The target is osmotically inducible protein OsmC, or possibly one domain of it. The site lies mainly on its helices, with a stretch of strand and some loop residues alongside.

Target sequence: MTTHQFQTKLEWSGSTAGDYREYSRAHTAANPPAKAELRLSSAPEYVGEADLLNPEQLLVTAASSCHMLSFLALANRKKIDVRAYEDDAFGEMPSDSKPVRITRITLRPVITVAPGTDHALVVELAHKAHDICFIANSINSEVVVEPKIVEA

Starting binder, a 68-residue minibinder: GRILYNSLGIPDTPARLARRARAAYAYYLMETDEGRSDPELMREADRIMDQYDREFDADPEIRAYFAQ

Predicted structure:
Amino acid sequence: MTTHQFQTKLEWSGSTAGDYREYSRAHTAANPPAKAELRLSSAPEYVGEADLLNPEQLLVTAASSCHMLSFLALANRKKIDVRAYEDDAFGEMPSDSKPVRITRITLRPVITVAPGTDHALVVELAHKAHDICFIANSINSEVVVEPKIVEA
Amino acid sequence: GRILYNSLGIPDTPARLARRARAAYAYYLMETDEGRSDPELMREADRIMDQYDREFDADPEIRAYFAQ
């Protein structure tokens, strides 16, 4: 049995002694051994900064990225030649959900395949990828996949 | 209990949840040194994925969704 560990090193500084709107929500995170640094805040609706990443965007990004990786693995196993994958995904957090949470993530990948590829099979693989996606299995949001297949 | 949904928006039954769990385990083995370094585990992962494919392809509610 092996336990895999994934780390974030997050840092905020400031003072919360003043008014609720006074302190900054900006913070940084590092994820060793990855070299990229994340610049984060709350969403603008929650007194954050619009040009910084927010936790909701990170959740949607994790769902989209993991789904793509799972899909590529299934495609490779079936010897399907996938040439490109682009996803314009979004998440929804209804204010009346109980508790308030991201209840639904919609993945909308446009998948480019070699000419002559069986499009229906690729659509089926996009849906099978959901079942093996570690992130989809780790969150309580409904994840819906709406794939579109195009030829190179 | 909380209802889980698949990527088509169809609720997972106990059978769907069980095959999802087995497929996720097989995928884990295919992606890791734990699985990839052991030929017996890789054969098991391959068998599980083949069974998952058959069960997914035969699922009447999933088939009905694609027939619309």
């Amino acid at each position: 049995m092996t336990t895999h560990q994934f780390q974030t090193k997050l840092e905020w500084s400031g003072s919360t002694a003043g008014d609720y709107r006074e302190y900054s929500r900006a913070h940084t995170a590092a994820n060793p051994p990855a070299k990229a640094e994340l610049r984060l805040s709350s969403a603008p609706e929650y007194v954050g900064e619009a040009d910084l990443l927010n936790p909701e965007q990170l959740l949607v990004t994790a769902a989209s990225s993991c789904h793509m990786l799972s899909f590529l693995a299934l495609a490779n196993r079936k010897k399907i030649d996938v040439r490109a994958y682009e996803d314009d995904a979004f998440g929804e957090m209804p204010s009346d959900s109980k508790p308030v949470r991201i209840t639904r993530i919609t993945l909308r990948p446009v998948i480019t395949v070699a000419p002559g590829t069986d499009h229906a099979l690729v659509v089926e693989l996009a849906h099978k990828a959901h079942d093996i996606c570690f992130i989809a299995n780790s969150i309580n949001s409904e994840v819906v996949v709406e794939p579109k297949i195009v030829e190179a | 209990g909380r209802i889980l949904y698949n990527s088509l928006g169809i609720p997972d039954t106990p059978a769907r949840l069980a095959r999802r769990a087995r497929a996720a385990y097989a995928y884990y083995l295919m992606e890791t040194d734990e699985g990839r370094s052991d030929p017996e585990l890789m054969r098991e992962a391959d068998r599980i994925m083949d069974q998952y494919d058959r069960e997914f392809d035969a699922d009447p509610e999933i088939r009905a969704y694609f027939a619309q």

Nothing here was assayed: all structures and effects on binding are a model's predictions. Each mutant is built on the current lead, initially the starting binder, and compared with it. Swaps are always in the binder, and residues written like K128 are the target's unless marked as the binder's.

What follows from Y to Q at position 52? This helix 3 tyrosine rests against K128 and D131 and hydrogen bonds to D131.

Result: The mutant is expected to be a weaker binder. Glutamine keeps the hydrogen bond but loses the packing, so the ring probably contributes surface that a slimmer polar side chain cannot supply.

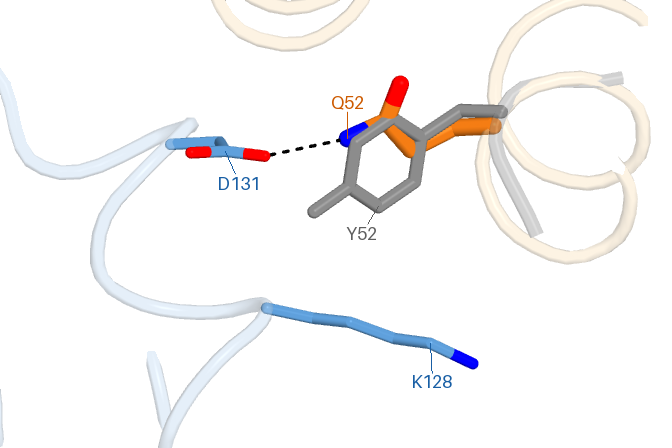
Y to Q at position 52 beside K128 and D131, with the old side chain gray, the new one orange and target residues blue. Dashes in these pictures mark polar contacts in a single prediction; only those that persist from model to model count as bonds in the text.

How do L to Y at position 8 and E to S at position 34 fare together? The loop leucine lies against H127, while the helix 2 glutamate only grazes T2.

Result: The calculation disfavors the pair. Tyrosine still meets H127, serine has no lasting contact, and the binder's S7 loses its hydrogen bond to the H127 backbone. The ring may sit awkwardly in the loop, but neither swap is isolated.

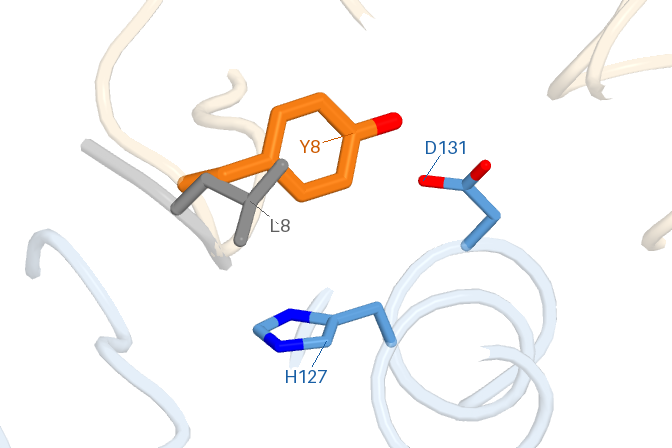
L to Y at position 8, with H127 and D131.

What does N to Q at position 6 do? This loop asparagine only brushes H130 and V143.

Result: Predicted binding is sharply reduced. Glutamine brushes the same residues, and the binder's S7 loses its bond to the H127 backbone. The contacts hardly explain so large a drop; asparagine may help shape the loop.

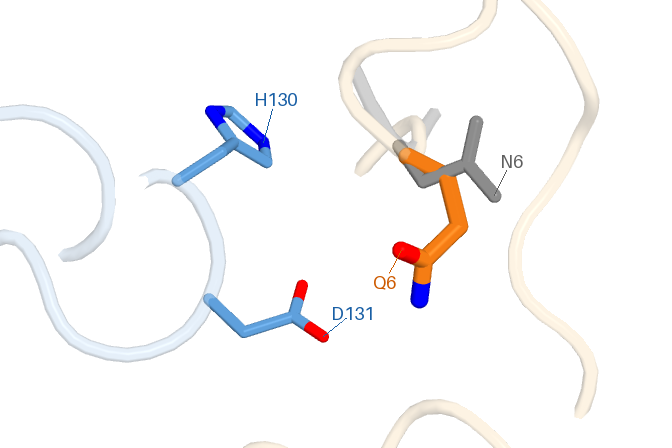
N to Q at position 6, with H130 and D131.

What happens with S to R at position 7 and A to E at position 21? The loop serine hydrogen bonds to H127, nestles against H130 and V145, and pairs backbone to backbone with V145. The helix 1 alanine has no regular target contact.

Result: This mutant ranks far lower. Arginine loses the serine's contacts and lies against E142 and V144, near the like-charged R104, while glutamate stays off the target. A long side chain probably dislodges the loop from the strand, though the swap at 21 could contribute.

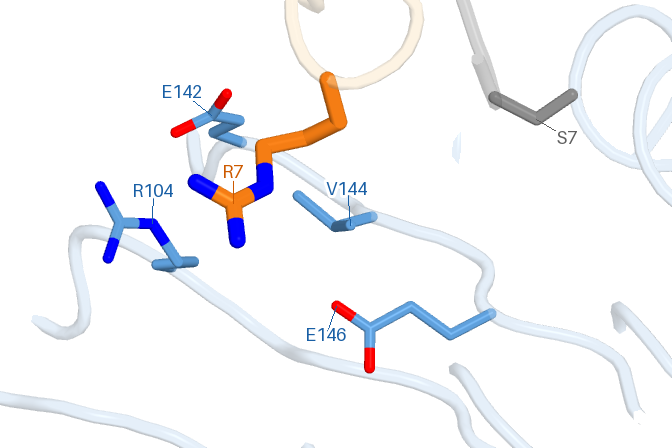
S to R at position 7, with the old binder laid onto the new pose and R104, E142, V144 and E146 drawn.

What about S to K at position 7, with R to Q at position 63? The serine joins the loop to H127, H130 and V145; the helix 4 arginine makes no consistent target contact.

Result: A weaker binder is predicted. Lysine bonds to the H127 backbone and touches H127, H130 and V144, but the pairing with V145 disappears. The glutamine makes no contact. Again, the likely problem is a long side chain where a small one lets the backbones meet.

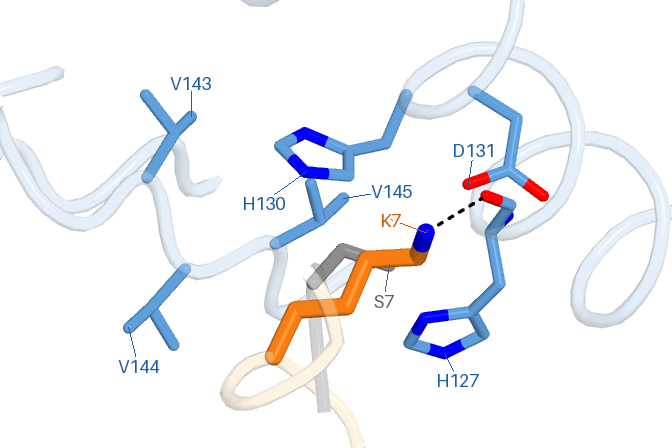
S to K at position 7, with H127, H130, D131, V143, V144 and V145.

How does Y to R at position 5 compare? This loop tyrosine leans on E142 in the target's strand.

Result: Predicted binding is improved, and the mutant becomes the current lead. Arginine also leans on E142, and its positive charge plausibly suits that acidic neighbor better. A salt bridge between them appears in later models of designs carrying this swap.

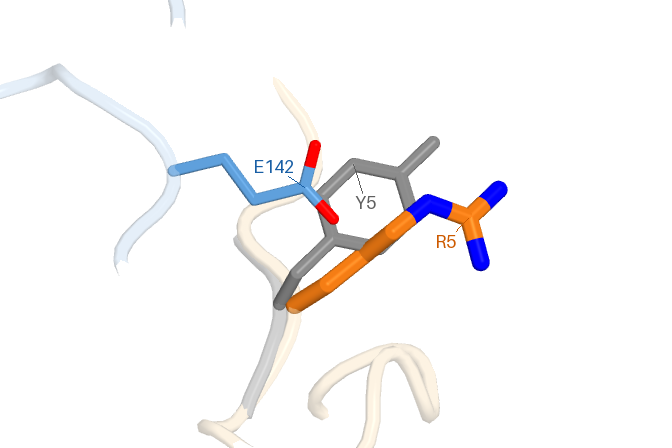
Y to R at position 5, with E142.

What comes of I to P at position 3 and D to Y at position 12? Neither loop residue has a stable contact with the target.

Result: The calculation favors this mutant, and both swaps enter the current lead. Tyrosine hydrogen bonds to H130 and D131, while proline stays off the target. The binder's R20 gains packing with N137 but loses a bond to H130, its R2 no longer sits near the like-charged R101, and its S7 gives up the bond to the H127 backbone. Tyrosine's reach is a plausible cause, although proline may also help by stiffening the loop.

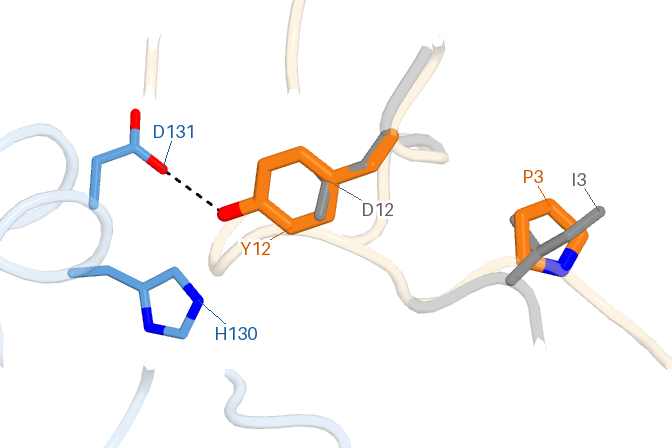
D to Y at position 12 and I to P at position 3, with H130 and D131.

How do L to M at position 8 and F to L at position 66 perform? The leucine sits against H127, and the helix 4 phenylalanine covers V123, E124 and H127.

Result: The mutant is expected to be a stronger binder and takes over as the current lead. Methionine stays against H127, while the new leucine touches only E124. Flexible methionine may fit the histidine better, but the contacts do not explain the gain or show which swap supplies it.

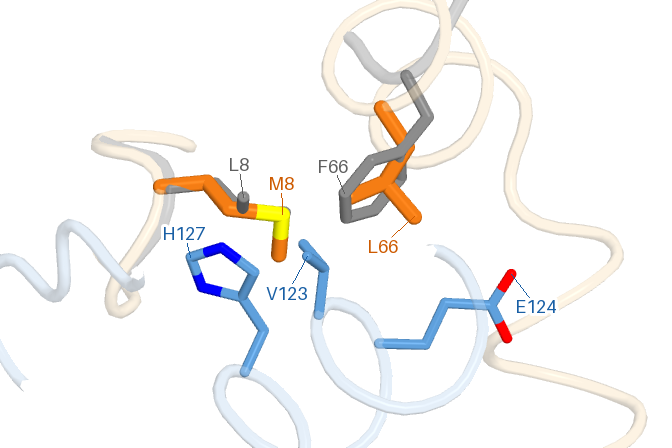
F to L at position 66 and L to M at position 8, with V123, E124 and H127.

What is the effect of Y to S at position 12 with D to Y at position 50? The tyrosine hydrogen bonds to H130 and D131, and the helix 3 aspartate forms a salt bridge with R77.

Result: Predicted binding is reduced. Neither new residue holds a target contact, and the binder's D53 also loses its bridge to R77. Serine is probably too short to reach, and tyrosine lacks the charge that attracts arginine. Either loss could matter.

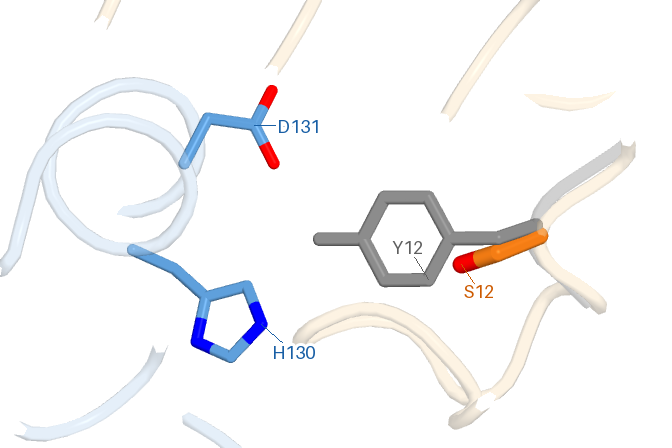
Y to S at position 12, with H130 and D131.

Where do D to I at position 46 and F to G at position 56 leave the design? Both lie in helix 3, where the aspartate makes a salt bridge and a backbone hydrogen bond with R77, and the phenylalanine presses on K128.

Result: It ranks lower. Both positions lose contact, and the binder's M49 and D57 lose their interactions with R77 and K128, respectively. Removing a charge and a ring probably loosens this helix from the target, and glycine may destabilize the helix itself.

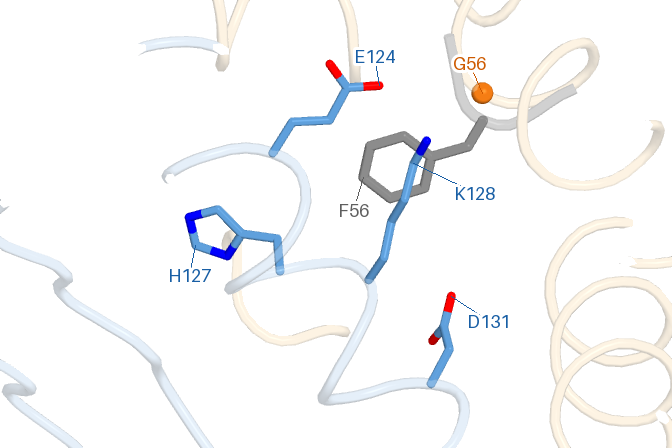
F to G at position 56, with E124, H127, K128 and D131.

What happens with E to D at position 34 and D to G at position 53? The glutamate skims M1 and T2, while the helix 3 aspartate forms salt bridges with R77, K78 and K128.

Result: Predicted binding is about unchanged, so the current lead stays. The aspartate at 34 hydrogen bonds to T2, and glycine only grazes K128. The lost bridges may be dispensable with other acidic residues nearby, or the new bond may offset their loss.

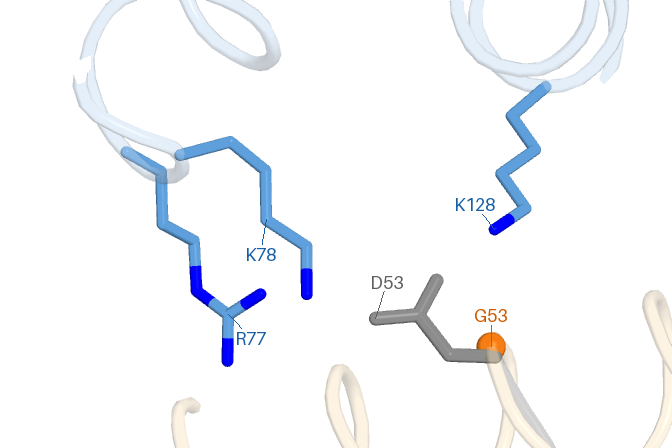
D to G at position 53, with R77, K78 and K128.

How does the design respond to R to Y at position 5 and Y to D at position 12? The arginine lies against E142 and forms a salt bridge with it; the tyrosine bonds to H130 and D131.

Result: The calculation disfavors this return to the starting residues. Tyrosine at 5 touches E142 without the bridge, aspartate at 12 has no steady partner, and the binder's R20 loses contacts with A136 and N137. This supports the value of the earlier swaps without separating their shares.

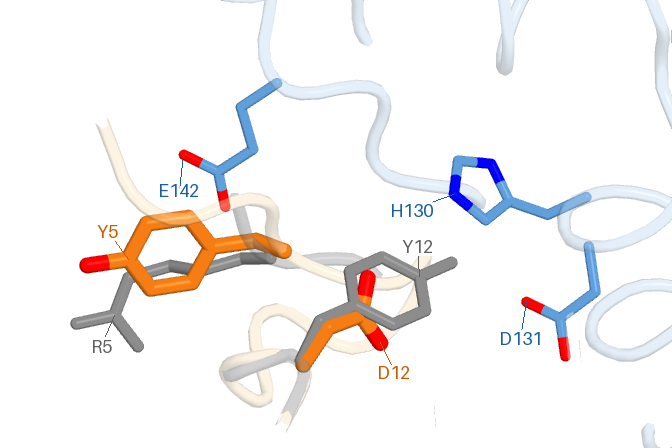
R to Y at position 5 and Y to D at position 12, with H130, D131 and E142.

What do M to F at position 8 and Y to F at position 65 bring? The methionine rests on H127, which the tyrosine touches only lightly.

Result: The mutant is expected to be a much weaker binder. Phenylalanine at 8 still meets H127, while the one at 65 has no lasting contact. These small contact changes do not account for the drop. As with tyrosine earlier, a rigid ring may fit poorly at 8, though the lost hydroxyl at 65 could matter too.

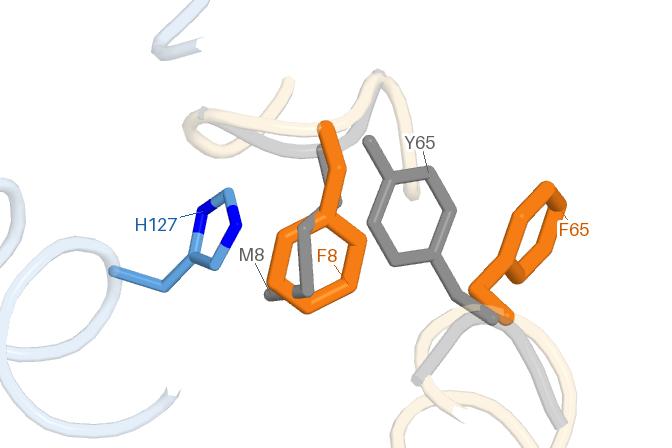
M to F at position 8 and Y to F at position 65, with H127.

What about S to E at position 7 with E to M at position 34? The serine bonds to H127, touches H130 and pairs with the V145 backbone; the glutamate lightly contacts M1 and T2.

Result: Predicted binding falls steeply. The new glutamate bonds to H127 and touches H130, V144 and V145, but the backbone pairing is gone. The binder's R5 loses its packing with E142, and its Y12 the bond to D131. Methionine merely brushes T2. Long side chains of either charge have now broken the pairing, which suggests that size is the problem at 7.

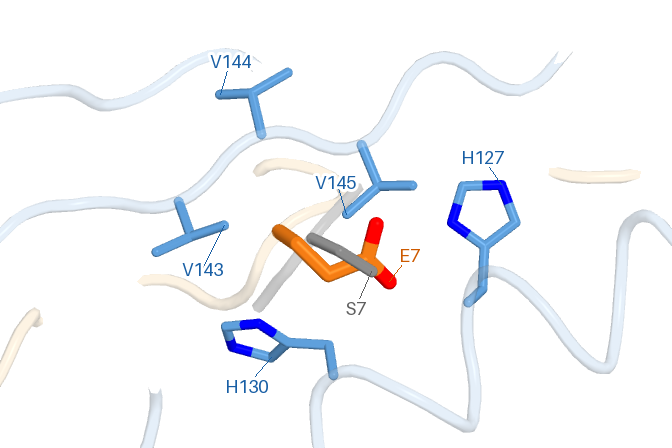
S to E at position 7, with H127, H130, V143, V144 and V145.

How does M to Q at position 8 fare alongside E to M at position 34? The methionine lies on H127, and the glutamate sits at the fringe of M1 and T2.

Result: This mutant ranks far lower. Glutamine keeps the H127 contact, and methionine at 34 has no steady partner. Position 8 may need a nonpolar side chain, but the swap at 34 appears in both this mutant and the previous one and could share the blame.

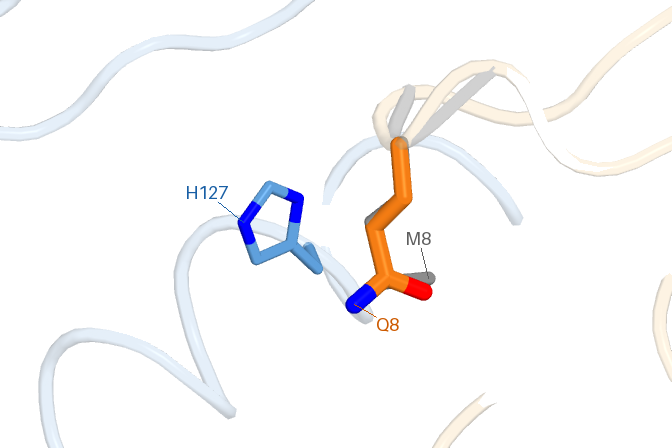
M to Q at position 8, with H127.

What does E to I at position 31 change? This helix 1 glutamate makes only glancing contact with A73.

Result: The mutant ranks about level and is not carried forward. Isoleucine settles against F134, a reasonable nonpolar match that apparently adds little.

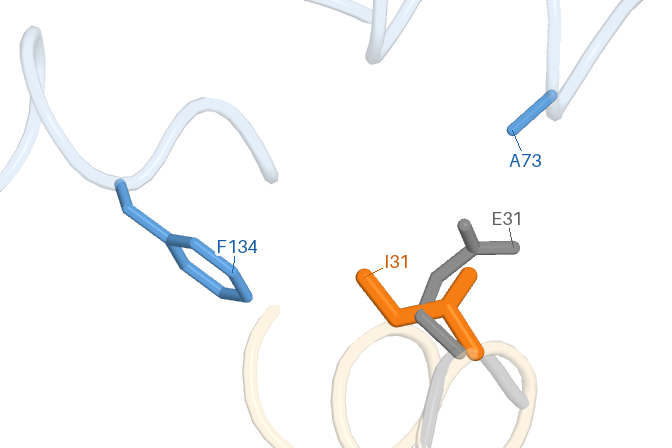
E to I at position 31, with A73 and F134.

What results from E to R at position 31 and D to E at position 57? The glutamate grazes A73, while the helix 3 aspartate bridges to K128 and sits near the like-charged E124.

Result: Predicted binding is essentially unchanged, and the current lead stands. Arginine lies against F134. Glutamate at 57 adds packing with E124 but keeps both the bridge and the like-charge pairing, probably leaving the balance much as it was.

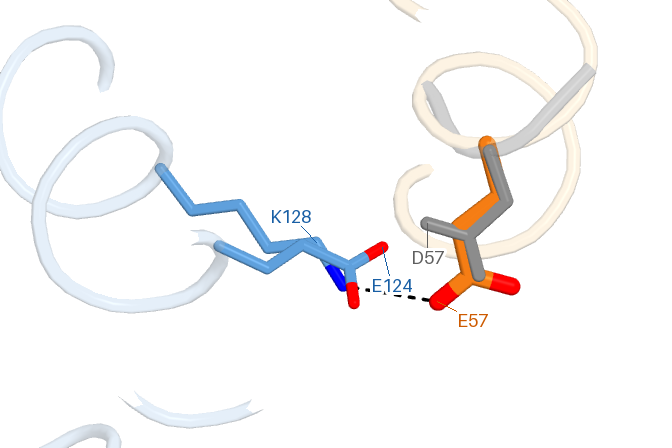
D to E at position 57, with E124 and K128.

The best design overall carries I to P at position 3, Y to R at position 5, L to M at position 8, D to Y at position 12 and F to L at position 66. It ranks far higher than the start, and its interface is predicted with confidence.

Final sequence: GRPLRNSMGIPYTPARLARRARAAYAYYLMETDEGRSDPELMREADRIMDQYDREFDADPEIRAYLAQ

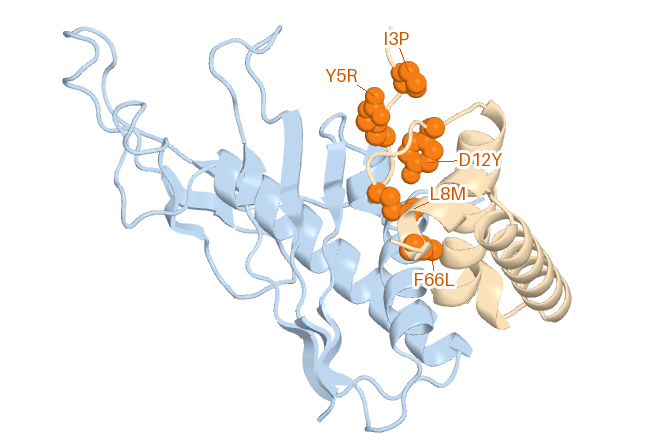
The whole final complex, with the target pale blue, the binder pale orange and side chains that differ from the start as orange spheres.

In the binder's early loop, the predictions favor arginine at 5 beside E142, asparagine at 6, and a small serine at 7 that lets the backbone pair with V145. They also favor tyrosine at 12, reaching H130 and D131, and lean toward a flexible nonpolar residue at 8 against H127, although that position was never changed alone.

On helix 3, the calculation favors tyrosine at 52 over K128 and D131. Judging from paired swaps, it also prefers phenylalanine at 56 against K128 and acidic residues at 46 and 50 facing R77. On helix 1, the binder's R20 meets D131, A136 and N137, and its Y27 and Y28 flank F134, though none was varied. Positions 31, 53 and 57 appear more forgiving.

The predictions argue against long charged side chains at 7, glutamine at 6 or 52, and probably rings or polar residues at 8. They also discourage stripping helix 3 of charge and aromatic packing together.